The target was a bacterial WYL domain-containing protein, or possibly one domain of it. Its binding site combined a patch of β-strands, rich in tyrosine, with neighbouring loops, including a stretch of prolines and isoleucines near the C-terminus. The binder was a helical miniprotein of 91 residues.

Target sequence: MKTEIFETAIKNRNRLRFLYGLNEVLIEPYYLTVEKNGSKVIYGKVYQSSEIKKFNYGRIANIKVLEKRKFSPVIPIIPLAS

Starting binder sequence: SDLQEAKEALAETIELEKLVRNDPSVSFSKARARLIRLIKGQIQVLEGDDAGEAVEYLTGAMYVSSKRQLLILLQMFIEFVKRAIRRMEAQ

Predicted structure:
């Protein structure tokens, strides 16, 4: 259930809003994986931040998918000139 | 260990860069797929902010559309991983 929501949001470039512990977080989701210890995690860029952070599924609650404004993924800014 | 795995994956990435640079017959889609697998592997073993930065390279690999773009991204990723390994060794 969470996996399908996250995969769709990554594909469609939708932002996600959710509770992470006691804090509301708004992220641009990039990558979903299972760590070596079996924990399911989503990597996402915190909205209007330069940081991609890891979020554990077990601590995520009240997921809302924000479909109206798609985000453009940040690719490493390389000057294509070199 | 994670450090040893990161070093082994780096060596494979360097060999891929040489292949893409030197062999005109190399398939773009196969080389890109191999790079994607190598980046995913690094995300599993790199620490903290370096794993997050590797996710940006993963996204970049999905968006490149030519061998020239792939080669540039490969070269940048190799230098990034070298720095990440130095950080792991410094701990």
């Amino acid at each position: 259930m969470k996996t399908e929501i996250f995969e769709t949001a990554i594909k469609n470039r939708n932002r996600l809003r959710f509770l992470y512990g006691l804090n509301e977080v708004l992220i641009e989701p990039y990558y979903l994986t299972v760590e070596k210890n079996g924990s399911k995690v989503i990597y996402g860029k915190v909205y209007q931040s330069s940081e991609i952070k890891k979020f554990n599924y077990g601590r995520i609650a009240n997921i809302k998918v924000l479909e109206k404004r798609k985000f453009s993924p940040v690719i490493p800014i390389i000057p294509l000139a070199s | 260990s994670d450090l040893q795995e990161a070093k082994e994956a780096l060596a494979e990435t360097i060999e891929l860069e040489k292949l893409v640079r030197n062999d005109p017959s190399v398939s773009f889609s196969k080389a890109r797929a191999r790079l994607i697998r190598l980046i995913k592997g690094q995300i599993q073993v790199l620490e903290g902010d370096d794993a997050g930065e590797a996710v940006e390279y993963l996204t970049g690999a999905m968006y490149v559309s030519s061998k020239r773009q792939l080669l540039i991204l490969l070269q940048m990723f190799i230098e990034f991983v070298k720095r990440a390994i130095r950080r792991m060794e410094a701990q």

All structures and outcomes described here came from computer models, and none was checked by experiment.

In the starting complex, binder helix 1 lay beside target K36, helices 2 and 3 met the strands around target Y31, and helices 3 and 4 met the loop running from target P73 to I78. Each round made changes to the template, the best design up to that point, and compared the variant with it. Changes always refer to binder residues.

## Round 1: Q44→R and Y57→M

The variant carrying Q44→R and Y57→M showed greatly reduced predicted binding. In the template, Q44 on helix 2 hydrogen-bonded to target T33 and the backbone of target V34, while Y57 on helix 3 rested against target P76. The variant could not be placed reliably on the target. Arginine may have been too long to reproduce the amide's bonds, and methionine lacks a flat ring to lay against proline, but the two effects could not be separated.

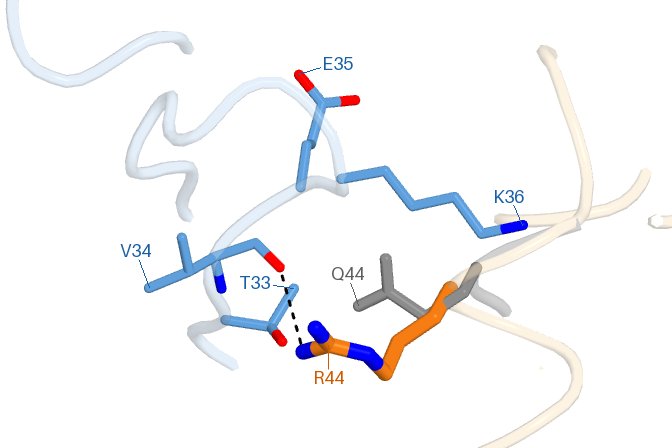
Q44→R beside target T33, V34, E35 and K36, with the old side chain in gray, the new one in orange and target residues in blue. Dashes in these pictures mark polar contacts in a single prediction; some don't hold up in repeat predictions, and the text doesn't count them.

## Round 2: E56→F and G60→A

With E56→F and G60→A, both on helix 3, the modelled variant seemed to bind far less strongly than the template. Binder E56 had lain against target I52, and G60 had just grazed target I75. No dependable binding arrangement emerged. Both replacements added bulk, so crowding between helix and target was a possible cause.

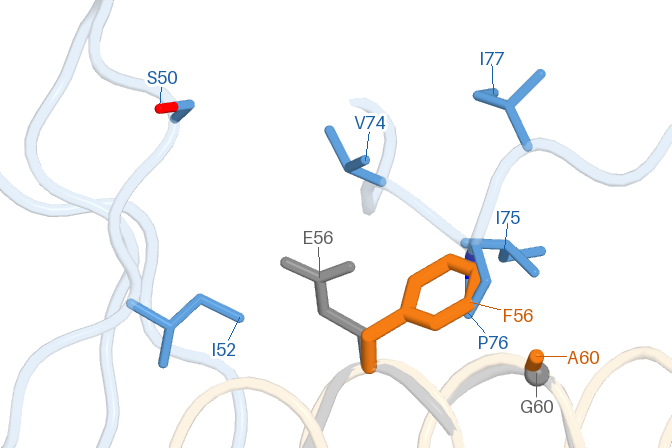
E56→F and G60→A near target I52, I75 and P76, with the variant laid onto the earlier design's pose.

## Round 3: Q42→H and E56→Q

Together, Q42→H and E56→Q were predicted to strengthen binding, and the variant became the template. Position 42, on helix 2, made no lasting contact with the target as either residue. Binder Q56 packed against target I52 just as the glutamate had, so the contacts did not explain the gain. A neutral amide of similar shape may sit more comfortably beside a hydrocarbon side chain, although H42 could also have contributed.

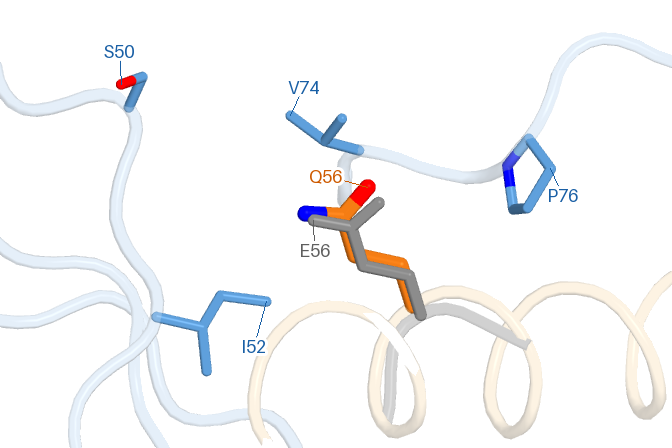
E56→Q with target S50, I52, V74 and P76.

## Round 4: K40→Y and D49→W

The combination of K40→Y and D49→W was strongly detrimental to predicted binding. K40 on helix 2 had packed against target Y31, as lysine can through its long hydrocarbon stem. D49 on helix 3 had been close to the like charge of target E51. The variant had no well-defined position on the target, suggesting that any relief of that repulsion was outweighed by the difficulty of fitting one or both aromatic rings.

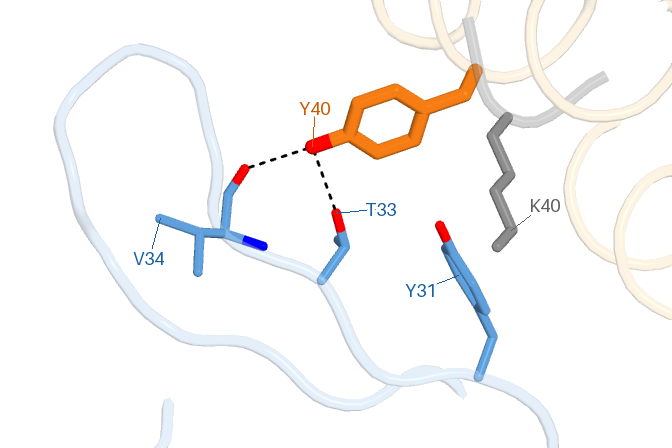
K40→Y beside target Y31, T33 and V34.

## Round 5: D2→Y and Y57→P

The D2→Y, Y57→P variant was computed to be a much weaker binder than the template, and its placement was uncertain. Binder D2, on helix 1, had formed a salt bridge with target K36, which uncharged tyrosine cannot make. Proline at position 57 removed the ring that had met target P76 and, lacking a backbone NH, may also have distorted helix 3.

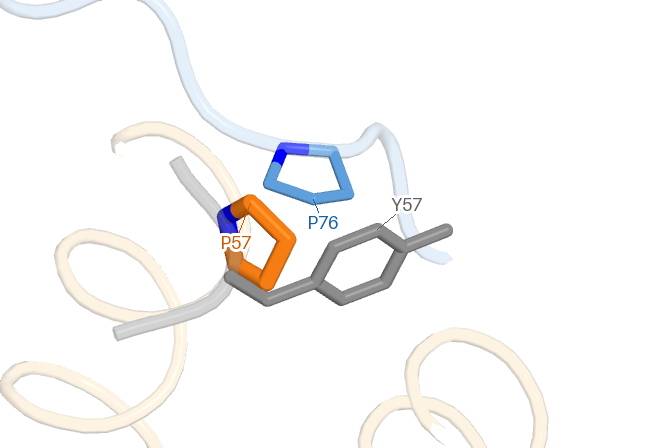
Y57→P near target P76, with the variant laid onto the earlier design's pose.

## Round 6: Q69→E and E79→K

The variant with Q69→E and E79→K, both on helix 4, showed improved binding in the model and was adopted as the template. Binder residue 69 only brushed target I78 before and after, and binder residue 79 had no persistent target contact in either form. Direct contacts therefore offered no explanation. The redistributed charge may have stabilised the helix or altered longer-range electrostatics.

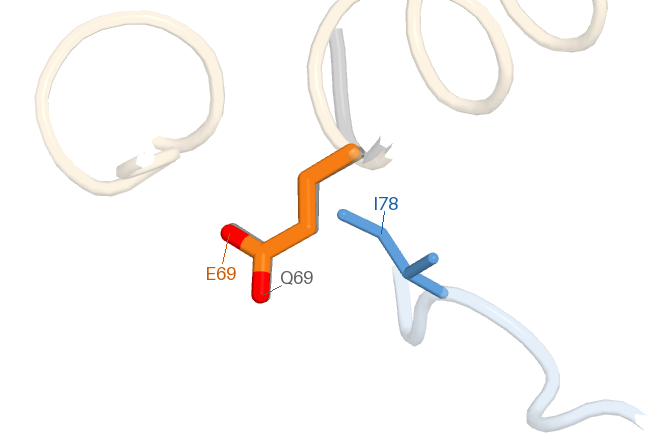
Q69→E next to target I78.

## Round 7: D2→W and I72→H

After D2→W and I72→H, the binder was expected to hold the target less strongly than the template did. Binder W2 packed against target K36 in place of the salt bridge. On helix 4, H72 kept the isoleucine's contact with target I78 and also reached target L80, while binder M76 gained a contact with target I77. The added packing apparently did not make up for losing the charge pair, putting a polar ring among hydrophobic residues, or both.

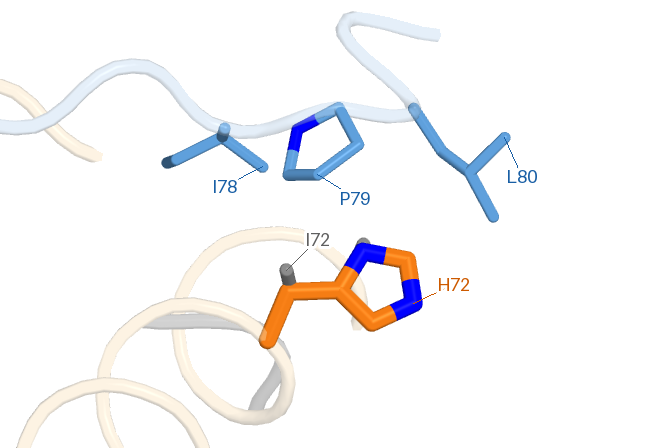
I72→H with target I78, P79 and L80.

## Round 8: G60→Y and Y63→M

Introducing G60→Y and Y63→M on helix 3 was predicted to weaken binding sharply. In this template, binder Y63 hydrogen-bonded to target R13 and packed against target I75; methionine kept only the packing. Binder G60 had lightly touched target I75 and P76, whereas Y60 pressed against P76. Around it, binder Y57 lost target P76, and binder T59 exchanged target P73 and I75 for Y30. This pattern suggested that the new ring had displaced the helix along the loop.

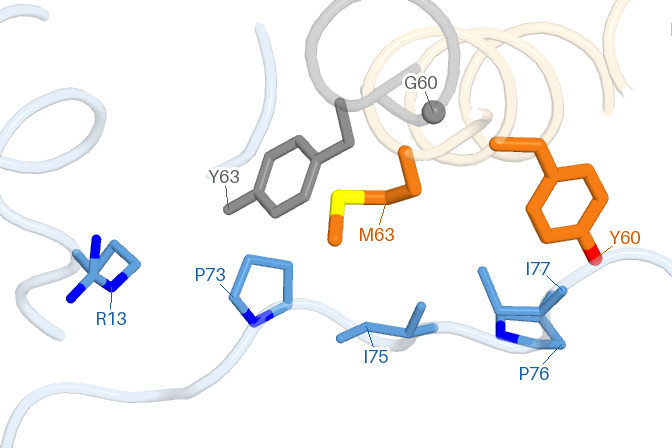
G60→Y and Y63→M among target R13, P73, I75, P76 and I77.

## Round 9: V45→N and Y63→M

For predicted binding, V45→N with Y63→M was essentially neutral, and the template was retained. On helix 2, V45 had scarcely reached target K36, but asparagine hydrogen-bonded to it. Binder M63 again packed against target I75 without bonding to R13. The gain and loss may have cancelled, or both may have been small. Methionine was tolerated here, which cast suspicion on G60→Y in round 8.

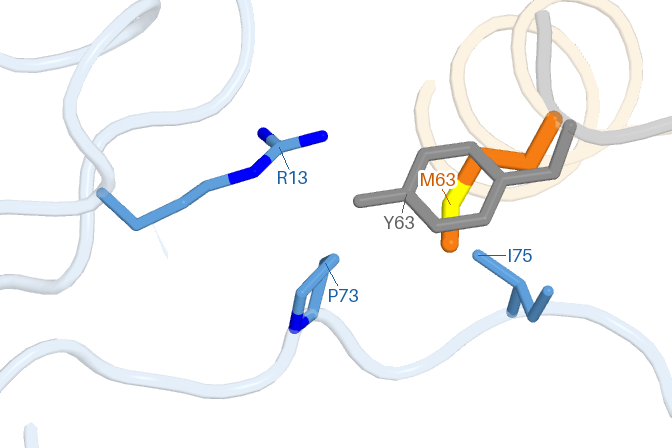
Y63→M with target R13, P73 and I75.

## Round 10: I14→E and V45→N

The I14→E, V45→N variant was computed to bind much like the template, which stayed in place. Position 14, on helix 1, had no steady contact with the target before or after. Binder N45 again hydrogen-bonded to target K36, binder Q44 gained a bond to the K36 backbone, and binder Q56 gained packing against target V74. These additions brought no net benefit, perhaps because exposed polar groups give up equally good bonds to water.

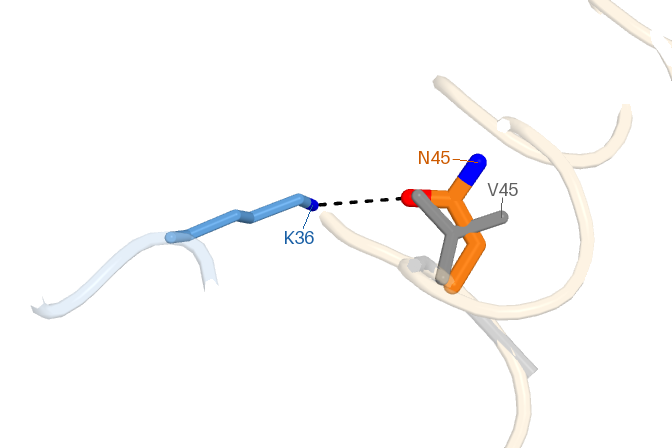
V45→N beside target K36.

## Round 11: S65→K and F77→Y

The variant bearing S65→K and F77→Y showed about the same predicted binding as the template and was not carried forward. Binder position 65 lay in the loop before helix 4, and position 77 in that helix. Neither engaged the target consistently in either form, which probably explained why an added charge and hydroxyl group mattered so little.

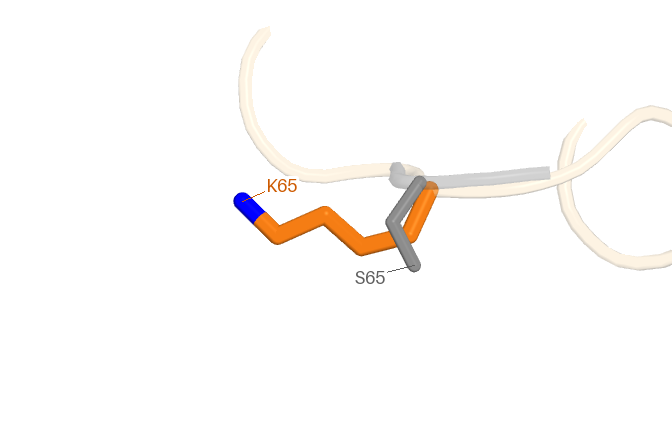
S65→K, with no target residue close enough to be drawn.

## Round 12: Q56→R and L73→V

With Q56→R and L73→V, modelled binding appeared far weaker than the template's. Binder R56 kept the contact with target I52, added one with target P76 and hydrogen-bonded to the backbone of target S50. On helix 4, L73 had packed against target P76, but the shorter valine met I78 instead. Binder Y63 also lost its bond to target R13. The long arginine, the smaller valine or both may have unsettled the fit around P76.

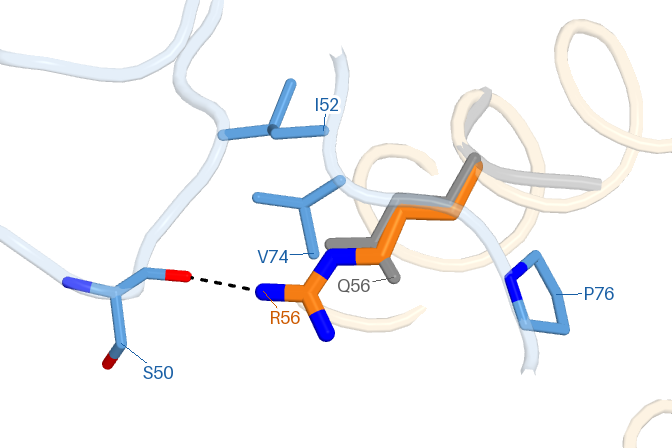
Q56→R with target S50, I52, V74 and P76.

## Round 13: I43→Y and Y63→F

Pairing I43→Y with Y63→F was predicted to weaken binding greatly, and no trustworthy complex was obtained. I43, on binder helix 2, had nestled against target Y31 and Y43, where a larger ring might not fit. Binder F63 lacked the hydroxyl that bonded to target R13. Since that bond had been dispensable in round 9, crowding at position 43 seemed the likelier cause, though it was not tested alone.

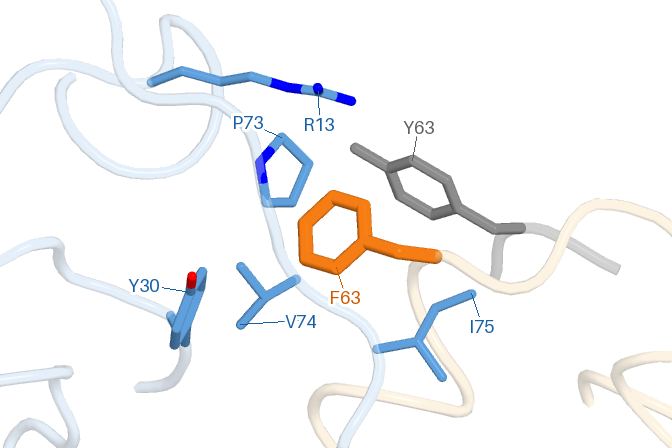
Y63→F near target R13, Y30, P73, V74 and I75.

## Round 14: Y57→T and V64→A

In the model, Y57→T with V64→A was highly detrimental to binding. Binder T57 hardly reached target P76, against which the tyrosine had packed, and A64, in the loop after helix 3, lost the valine's faint contact with target I78. Binder M76 now met target P76, while binder I43 lost target Y43. Shrinking these side chains seemed to have shifted the binder enough to disturb the strand contacts too.

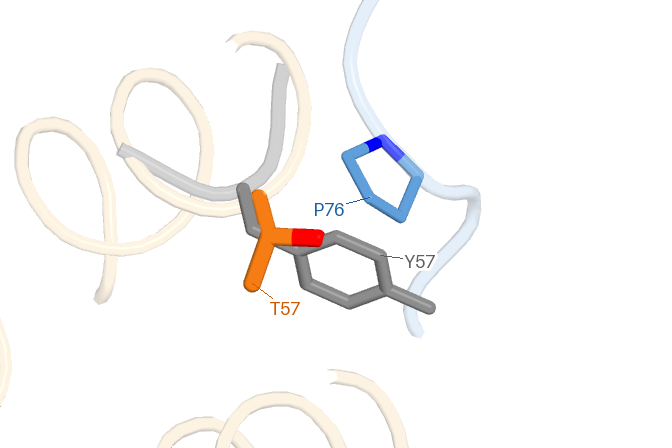
Y57→T beside target P76.

## Round 15: Y57→W and L58→I

The Y57→W, L58→I variant was expected to be a far weaker binder than the template, and it settled into no reliable pose. These neighbours on helix 3 had contacted target P76 and Y31, respectively. Both changes preserved the chemical class but altered the shape, since tryptophan is broader than tyrosine and isoleucine branches nearer the backbone than leucine. At least one position therefore seemed to need a precise fit.

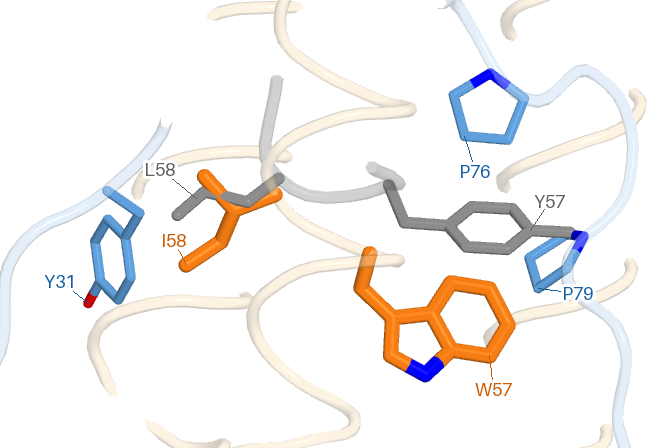
Y57→W and L58→I with target Y31, P76 and P79.

## Round 16: Q44→R and E69→L

The variant with Q44→R and E69→L showed much poorer predicted binding. Binder R44 lost the glutamine's hydrogen bonds to target T33 and V34 and merely skimmed target V34 and K36, whose positive charge may have repelled it. Binder L69 touched target I78 as lightly as the glutamate had. The lost bonds offered the simplest interpretation, consistent with round 1, although Q44→R was never tried by itself.

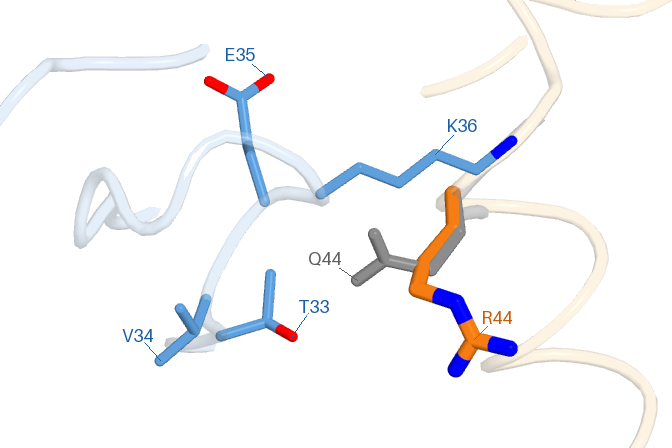
Q44→R alongside target T33, V34, E35 and K36.

## The resulting design

The best design was the template from round 6, carrying Q42→H, E56→Q, Q69→E and E79→K. It was predicted to bind far better than the starting binder, with a confidently modelled interface.

Final binder sequence: SDLQEAKEALAETIELEKLVRNDPSVSFSKARARLIRLIKGHIQVLEGDDAGEAVQYLTGAMYVSSKRELLILLQMFIKFVKRAIRRMEAQ

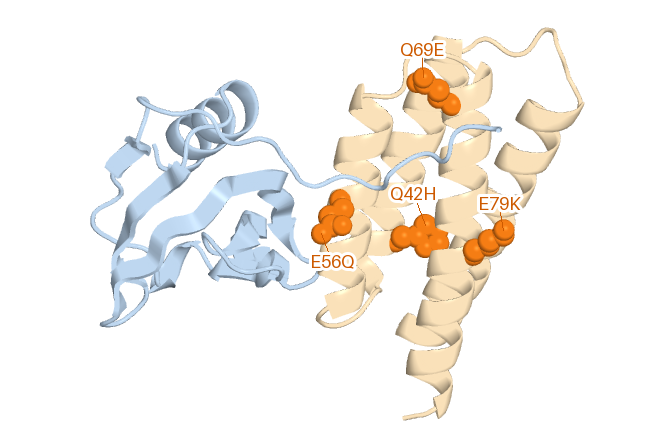
The final complex, with the target in pale blue, the binder in pale orange and side chains that differ from the start as orange spheres.

## What this target wants from a binder

Because changes came in pairs, preferences at single positions remained inferences. On the strands, the predictions favoured keeping the aliphatic side chains of binder I43, V55 and L58, and the stem of K40, against target Y31 and its neighbouring tyrosines. They also favoured glutamine at binder position 44 for bonding to target T33 and V34, a neutral glutamine at 56 beside target I52, and the acidic binder residues D2 and E5 near target K36.

Along the target's loop, the favoured arrangement placed binder Y57 and L73 against P76, T59 against P73 and I75, and I72 against I78, with glycine at binder position 60. Binder position 63 packed against target I75 as either tyrosine or methionine, and its bond to target R13 appeared optional.

The predictions argued against aromatic rings at binder positions 2, 40, 43 and 56, arginine at 44 or 56, added bulk at 60 and each replacement tried for Y57. Extra contacts alone did not improve predicted binding. The gains came from variants that preserved the existing packing while adjusting polar and charged residues around it.